# Fitting a nanobody to ribosome hibernation promoting factor

The surface this nanobody covers is largely helical, with tyrosines and small hydrophobic patches set among acidic and basic side chains. It belongs to ribosome hibernation promoting factor from the Bacteroidota/Chlorobiota group.

Target sequence: MNVQVTARRFKAHDSLREYAQNEVSKLERYFDNIIGADVILSFEKPRDSVKTAEISLSVYSKKIIAKESSDDFIKSIDLAVAKLERQLNRYKSKKRDKKRSSSKVLV

Starting nanobody: ELQLVESGGGLVQAGGSLTVSCAASYFYFPVKVMGWSRQAPGKERELVAYIITIGHTNYEDTVKGRFTISRDNAKNTLYLQMNSLKPEDTAMYYCARLGQQGFTVTYWGQGTQVTVSG

All structures and changes in binding here are predicted, and none is measured. Numbering runs sequentially along each chain, not by an antibody scheme. Every replacement is made in the binder's parent sequence, meaning the best design so far.

## 1. Q100V

Is it true that Q100V leaves binding unaffected? No, predicted binding drops. In the parent sequence, Q100 of CDR3 rests against target E85 and hydrogen-bonds to it through the backbone. The mutant has no reliable pose, but short, branched valine may fit this polar spot poorly.

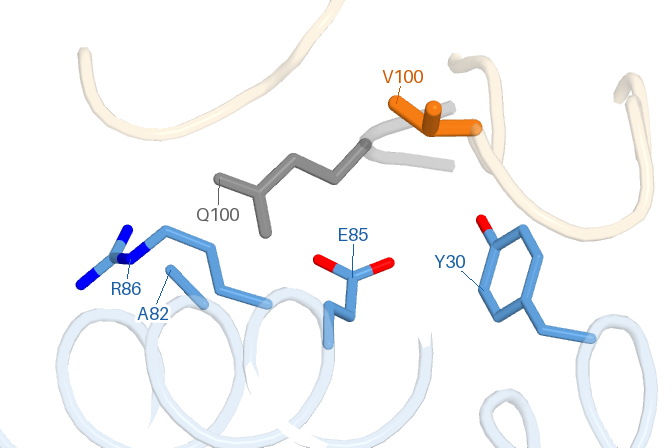
Q100V overlaid on the parent pose near target E85, with the old side chain gray, the new one orange and target residues blue. Here and below, any dashes link polar atoms that lie close in one sampled model; a bond that most other predictions lack is treated as absent in the text.

## 2. K32Y/I52D

How does K32Y/I52D stack up against the parent sequence? It is predicted to be roughly level, and is not kept. In CDR1, K32 forms salt bridges with target E23 and D78, whereas tyrosine hydrogen-bonds only to D78. Binder position 52 makes no steady contact either way. The pose shifts and binder Y107 engages target K26, perhaps compensating.

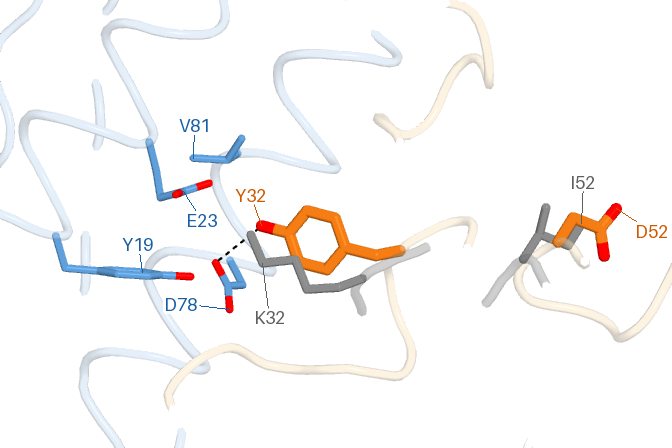
K32Y/I52D with target Y19, E23 and D78.

## 3. F27Y/Y28E

True or false: F27Y/Y28E outperforms the parent sequence? False, it is predicted to do far worse. Binder F27 normally lies against target Y19, and binder Y28 across target K75, D78 and L79. No dependable pose emerges, but glutamate beside the acidic D78 is a plausible culprit.

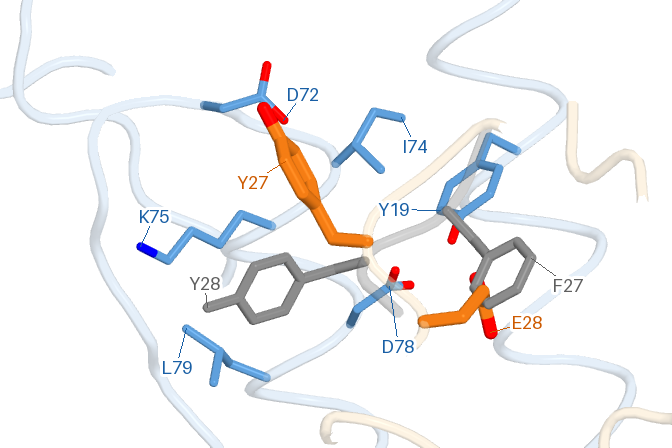
F27Y/Y28E overlaid on the parent pose near target Y19, K75, D78 and L79.

## 4. F103R/T104R/T106D

Does F103R/T104R/T106D make a weaker binder? No, a stronger one by prediction, and it becomes the parent sequence. Both CDR3 threonines originally touch target Y30. The new R104 keeps that contact and adds hydrogen bonds to Y30 and the backbone of target R29. Binder D106 settles against target K26, whose charge should suit it, while R103 finds no steady partner. The replacements' individual shares cannot be separated.

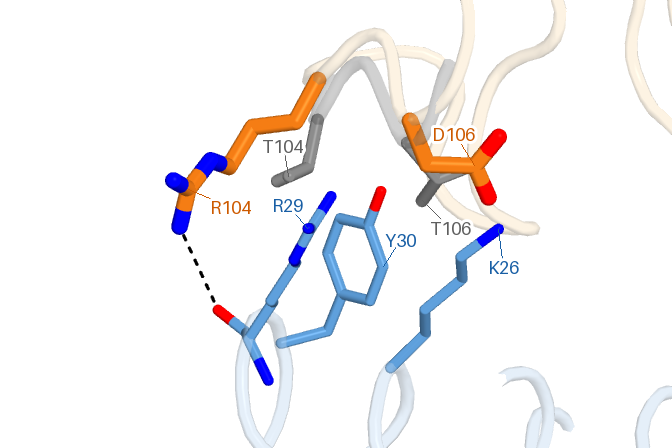
T104R and T106D with target K26, R29 and Y30.

## 5. Y28D/G99R

Does Y28D/G99R raise, lower or preserve binding? It sharply lowers predicted binding, leaving no trustworthy pose. Aspartate replaces the ring beside target D78 with a like charge, and arginine adds bulk where the binder's G99 backbone bonds to target Y30. Either could be costly.

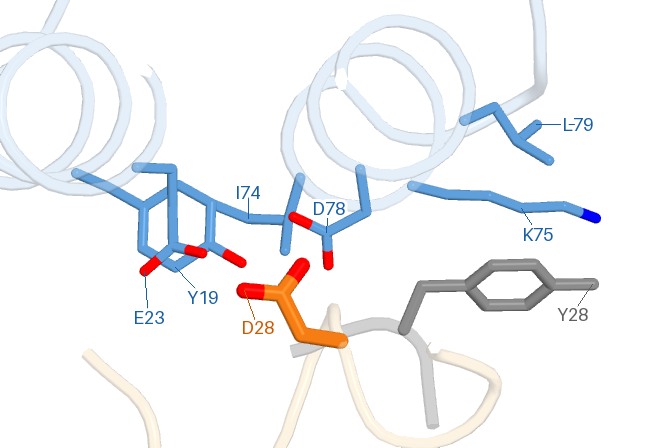
Y28D overlaid on the parent pose near target K75, D78 and L79.

## 6. Y26F/G99V/R104Q

Is binding unaffected by Y26F/G99V/R104Q? Essentially yes, in the prediction, so the parent sequence stays. Binder position 26 only grazes target Y19 with either ring. V99 trades a backbone hydrogen bond to target Y30 for packing, and Q104 loses arginine's hydrogen bonds. The contacts do not explain why these losses cost so little.

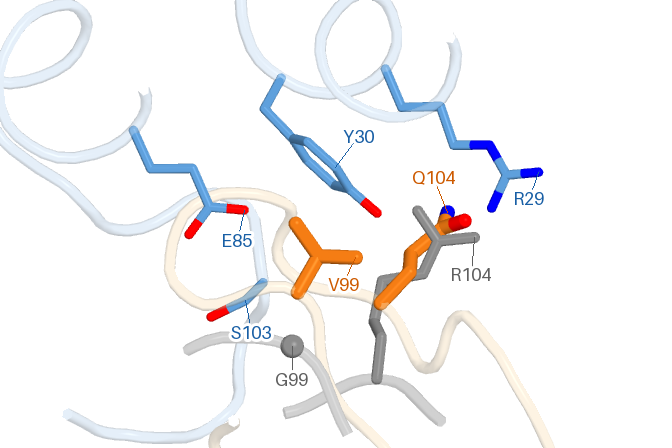
G99V and R104Q with target R29, Y30 and E85.

## 7. Y28N

How does Y28N compare with the parent sequence? It falls far behind in predicted binding. This lone replacement is enough to leave the pose uncertain. Asparagine is neutral, so charge repulsion cannot be the whole problem at this position. More likely, target K75, D78 and L79 need the broad surface of the ring.

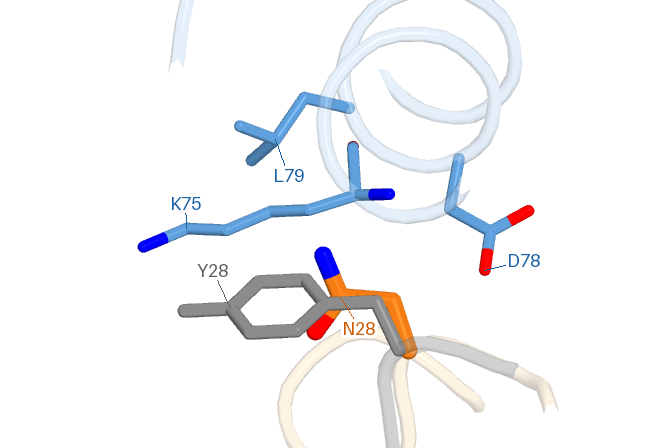
Y28N overlaid on the parent pose near target K75, D78 and L79.

## 8. V31D/K32N/D106K

True or false: V31D/K32N/D106K beats the parent sequence? False, computed binding is far weaker. With no reliable pose, the old contacts are the only guide. V31D puts an acid beside target D78, K32N removes the salt bridge to target E23, and D106K puts a base beside target K26. Each plausibly works against the local charge.

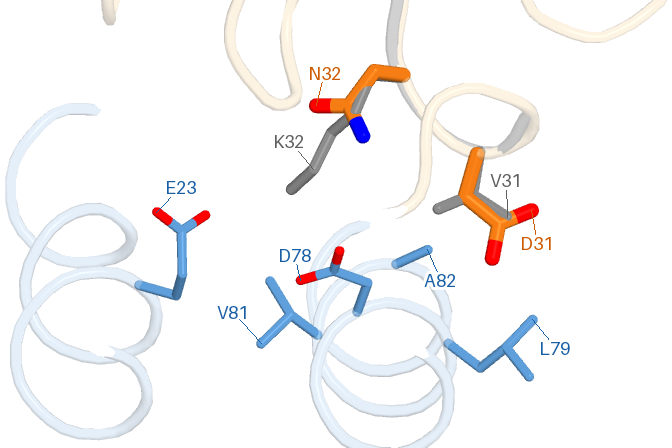
V31D and K32N overlaid on the parent pose near target E23, D78 and A82.

## 9. Y26R/Y28D/R97T

Does Y26R/Y28D/R97T weaken the binder? Yes, greatly, according to the prediction. The mutant alters the lightly engaged Y26, removes the Y28 ring and gives up R97's salt bridge to target E23. It has no convincing pose, and judging by Y28N, losing the ring could suffice.

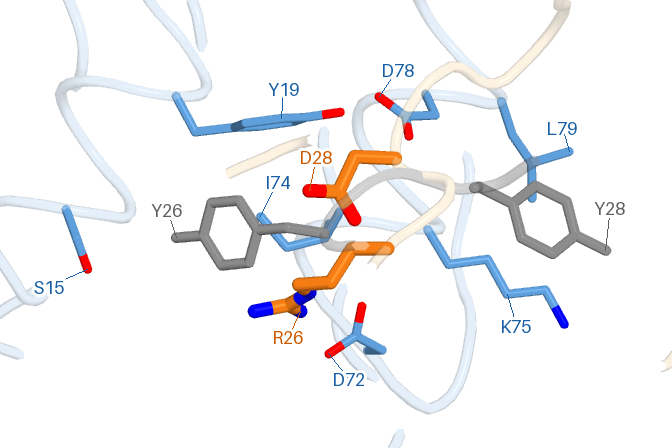
Y26R and Y28D overlaid on the parent pose near target Y19, I74 and D78.

## 10. R104I

Does R104I raise, lower or preserve binding? It raises predicted binding and is carried forward. Isoleucine gives up arginine's hydrogen bonds and nestles against target R29 and Y30. Binder D106 now also reaches R29, and binder V31 meets target L79. A compact hydrophobic group probably suits the tyrosine ring and arginine stem better than another positive charge does.

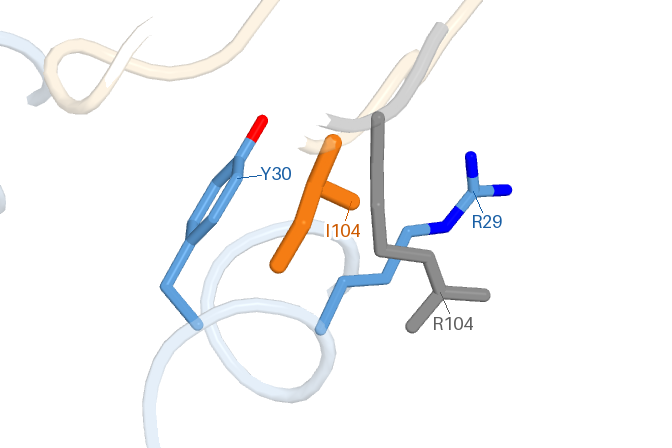
R104I with target R29 and Y30.

## 11. I54D/H56D

Is it true that I54D/H56D leaves binding as it is? No, predicted binding rises, giving a new parent sequence. Neither CDR2 position holds a steady contact before or after, so the effect appears indirect. The pose shifts: binder Y26 meets target I74, and binder K32 and D106 gain salt bridges to target D78 and R29, respectively. Binder R97 also moves clear of the like-charged target K26. These gains may outweigh lost packing with target L79 and a lost hydrogen bond to target E85.

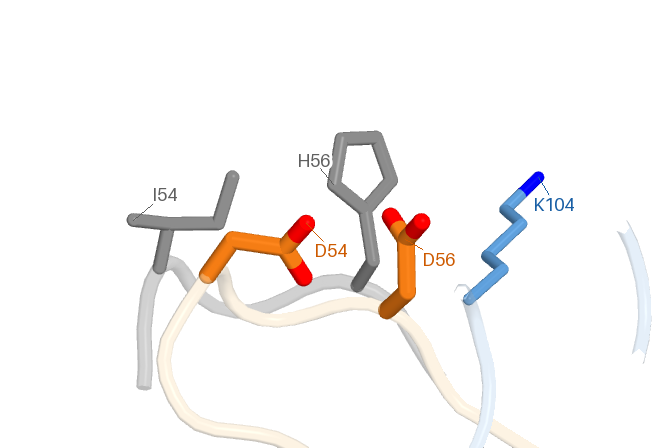
I54D/H56D with target K104.

## 12. G99T/Y107F

Where does G99T/Y107F stand against the parent sequence? Behind it, as modelled. Phenylalanine lacks the hydroxyl of binder Y107, and the hydrogen bonds to target E23 and K26 disappear. T99 touches target Y30 but loses the backbone bond, and the shifted pose breaks salt bridges to target D78 and R29. Both replacements may contribute.

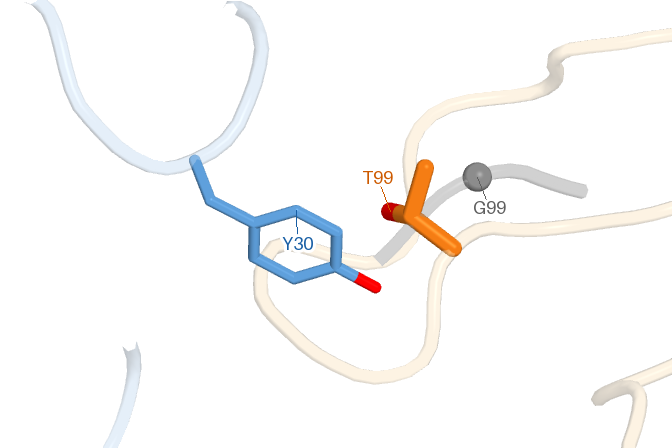
G99T with target Y30.

## 13. Y26G/K32R/Q101I

True or false: Y26G/K32R/Q101I outdoes the parent sequence? False, it is expected to underperform. I101 gains contact with target Y30, E85 and N89, but G26 only brushes target Y19 and I74, and R32 pairs with target E23 without reaching D78. The added CDR3 packing apparently cannot repay a looser CDR1.

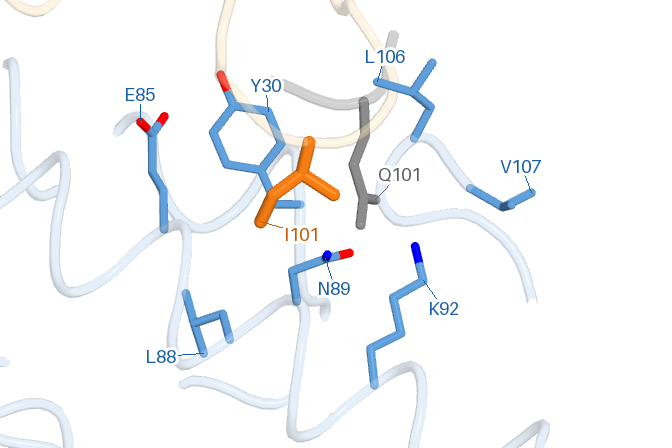
Q101I with target Y30, E85 and N89.

## 14. I52D/Q101F/G102A

Does I52D/Q101F/G102A make a weaker binder? No, predicted binding is about unchanged, and the parent sequence stays. Where Q101 skims target N89, phenylalanine lies along target E85, R86 and N89. Binder D52 and A102 make little or no contact. The shifted pose loses salt bridges to target D78 and R29, possibly cancelling the gain.

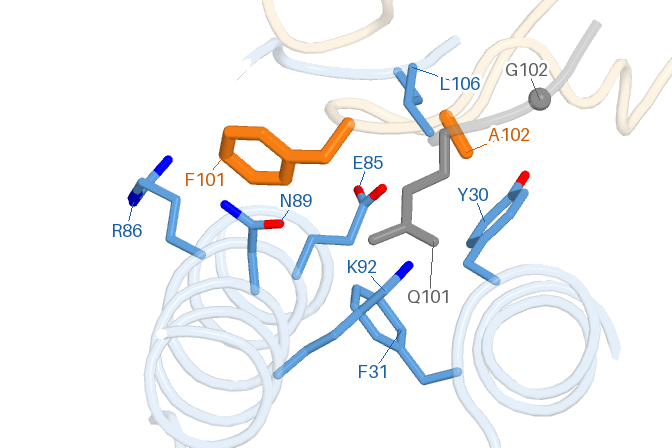
Q101F and G102A with target Y30, E85, R86 and N89.

## 15. F27M

Does F27M raise, lower or preserve binding? It lowers computed binding steeply. Both side chains only graze target Y19, I74 and D78, so direct contacts do not explain it. The ring may support the shape of CDR1: without it the pose shifts, and binder D106 and Y107 lose their bonds to target R29 and E23, respectively.

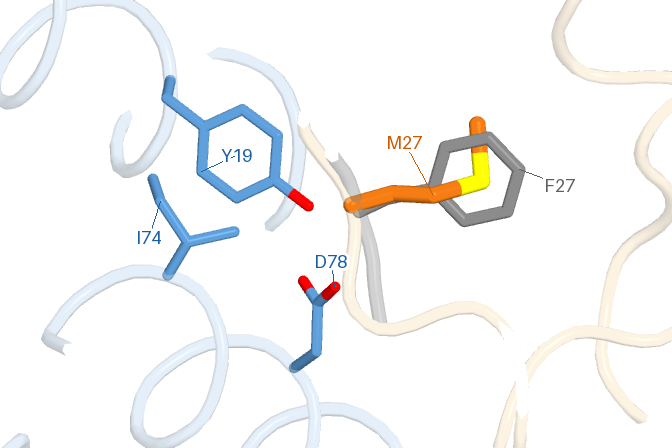
F27M with target Y19, I74 and D78.

## 16. G99L/R103I

Would G99L/R103I leave binding unaffected? No, predicted binding drops. L99 keeps the backbone bond to target Y30 and adds contact with target K26, R29 and Y30, while I103 loses a faint touch on target V105. Leucine may wedge its neighbours aside, since binder D106 switches its salt bridge from target R29 to K26, and binder Y107 loses its bond to target E23.

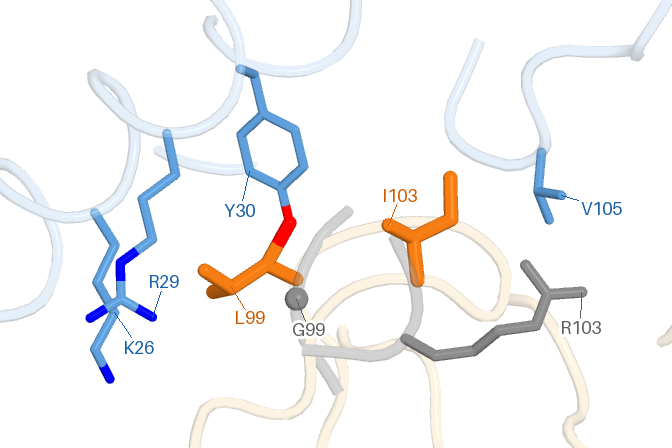
G99L/R103I with target K26, R29, Y30 and V105.

## 17. Y50W/Q100H/D106G

How does Y50W/Q100H/D106G fare against the parent sequence? It is predicted to trail far behind. W50 reaches target K104, and H100 moves from target E85 to Y30 while still bonding to target N89. G106 loses aspartate's hold on target K26 and R29, a likely cost, though it is not tested alone.

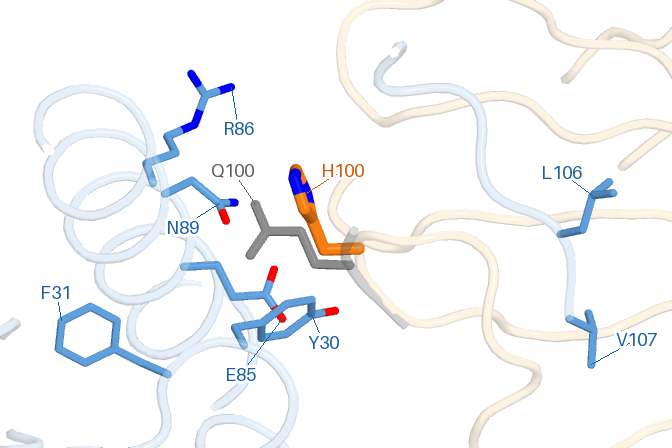
Q100H with target Y30, E85 and N89.

## 18. V105Y

True or false: V105Y improves on the parent sequence? False, its modelled binding is weaker. The binder's valine lightly touches target R29, whereas tyrosine finds no steady partner. The pose shifts and brings binder R97 near target K26, so repulsion may contribute.

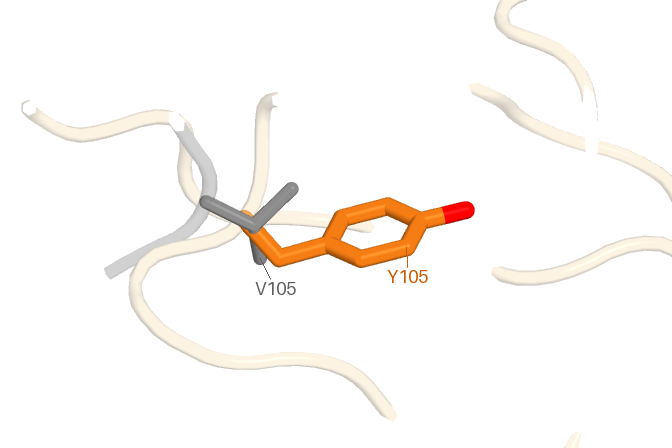
V105Y, with no target residue close enough to draw.

## The resulting design

The best design is mutant 11, which carries I54D/H56D/F103R/T104I/T106D and is predicted to bind far better than the start.

Its sequence: ELQLVESGGGLVQAGGSLTVSCAASYFYFPVKVMGWSRQAPGKERELVAYIITDGDTNYEDTVKGRFTISRDNAKNTLYLQMNSLKPEDTAMYYCARLGQQGRIVDYWGQGTQVTVSG

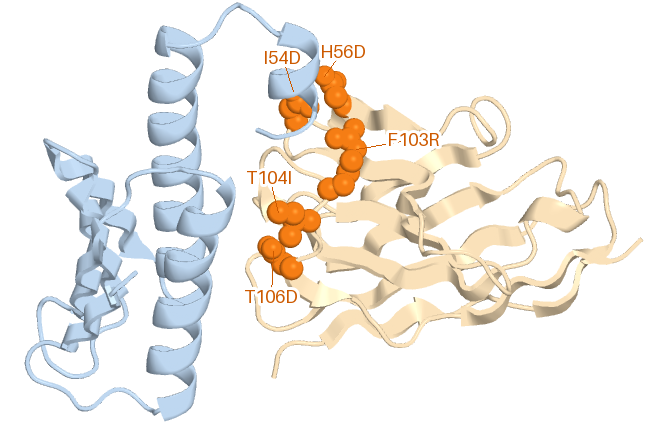
The whole final complex, with the target pale blue, the binder pale orange and side chains that differ from the start as orange spheres.

In CDR1, the predictions favor aromatic Y28 across target K75, D78 and L79, with F27 retained beside it. Binder Y26 covers target Y19 and I74, and the small V31 fits against target D78 and A82. Charges are best matched locally: basic K32 and R97 on the binder face the target's acidic E23 and D78 patch, and acidic D106 faces target K26 and R29.

In CDR3, they favor hydrophobic I104 against target R29 and Y30, polar Q100 by target E85 and N89, and hydrogen-bonding Y107 at target E23 and K26. No mutant with a side chain at binder position 99 beats its glycine parent. The aspartate pair at CDR2 positions 54 and 56 seems to help indirectly.

The predictions argue against small polar residues at binder position 28, like charges facing each other, and extra bulk that gains packing at the expense of the surrounding salt bridges and hydrogen bonds.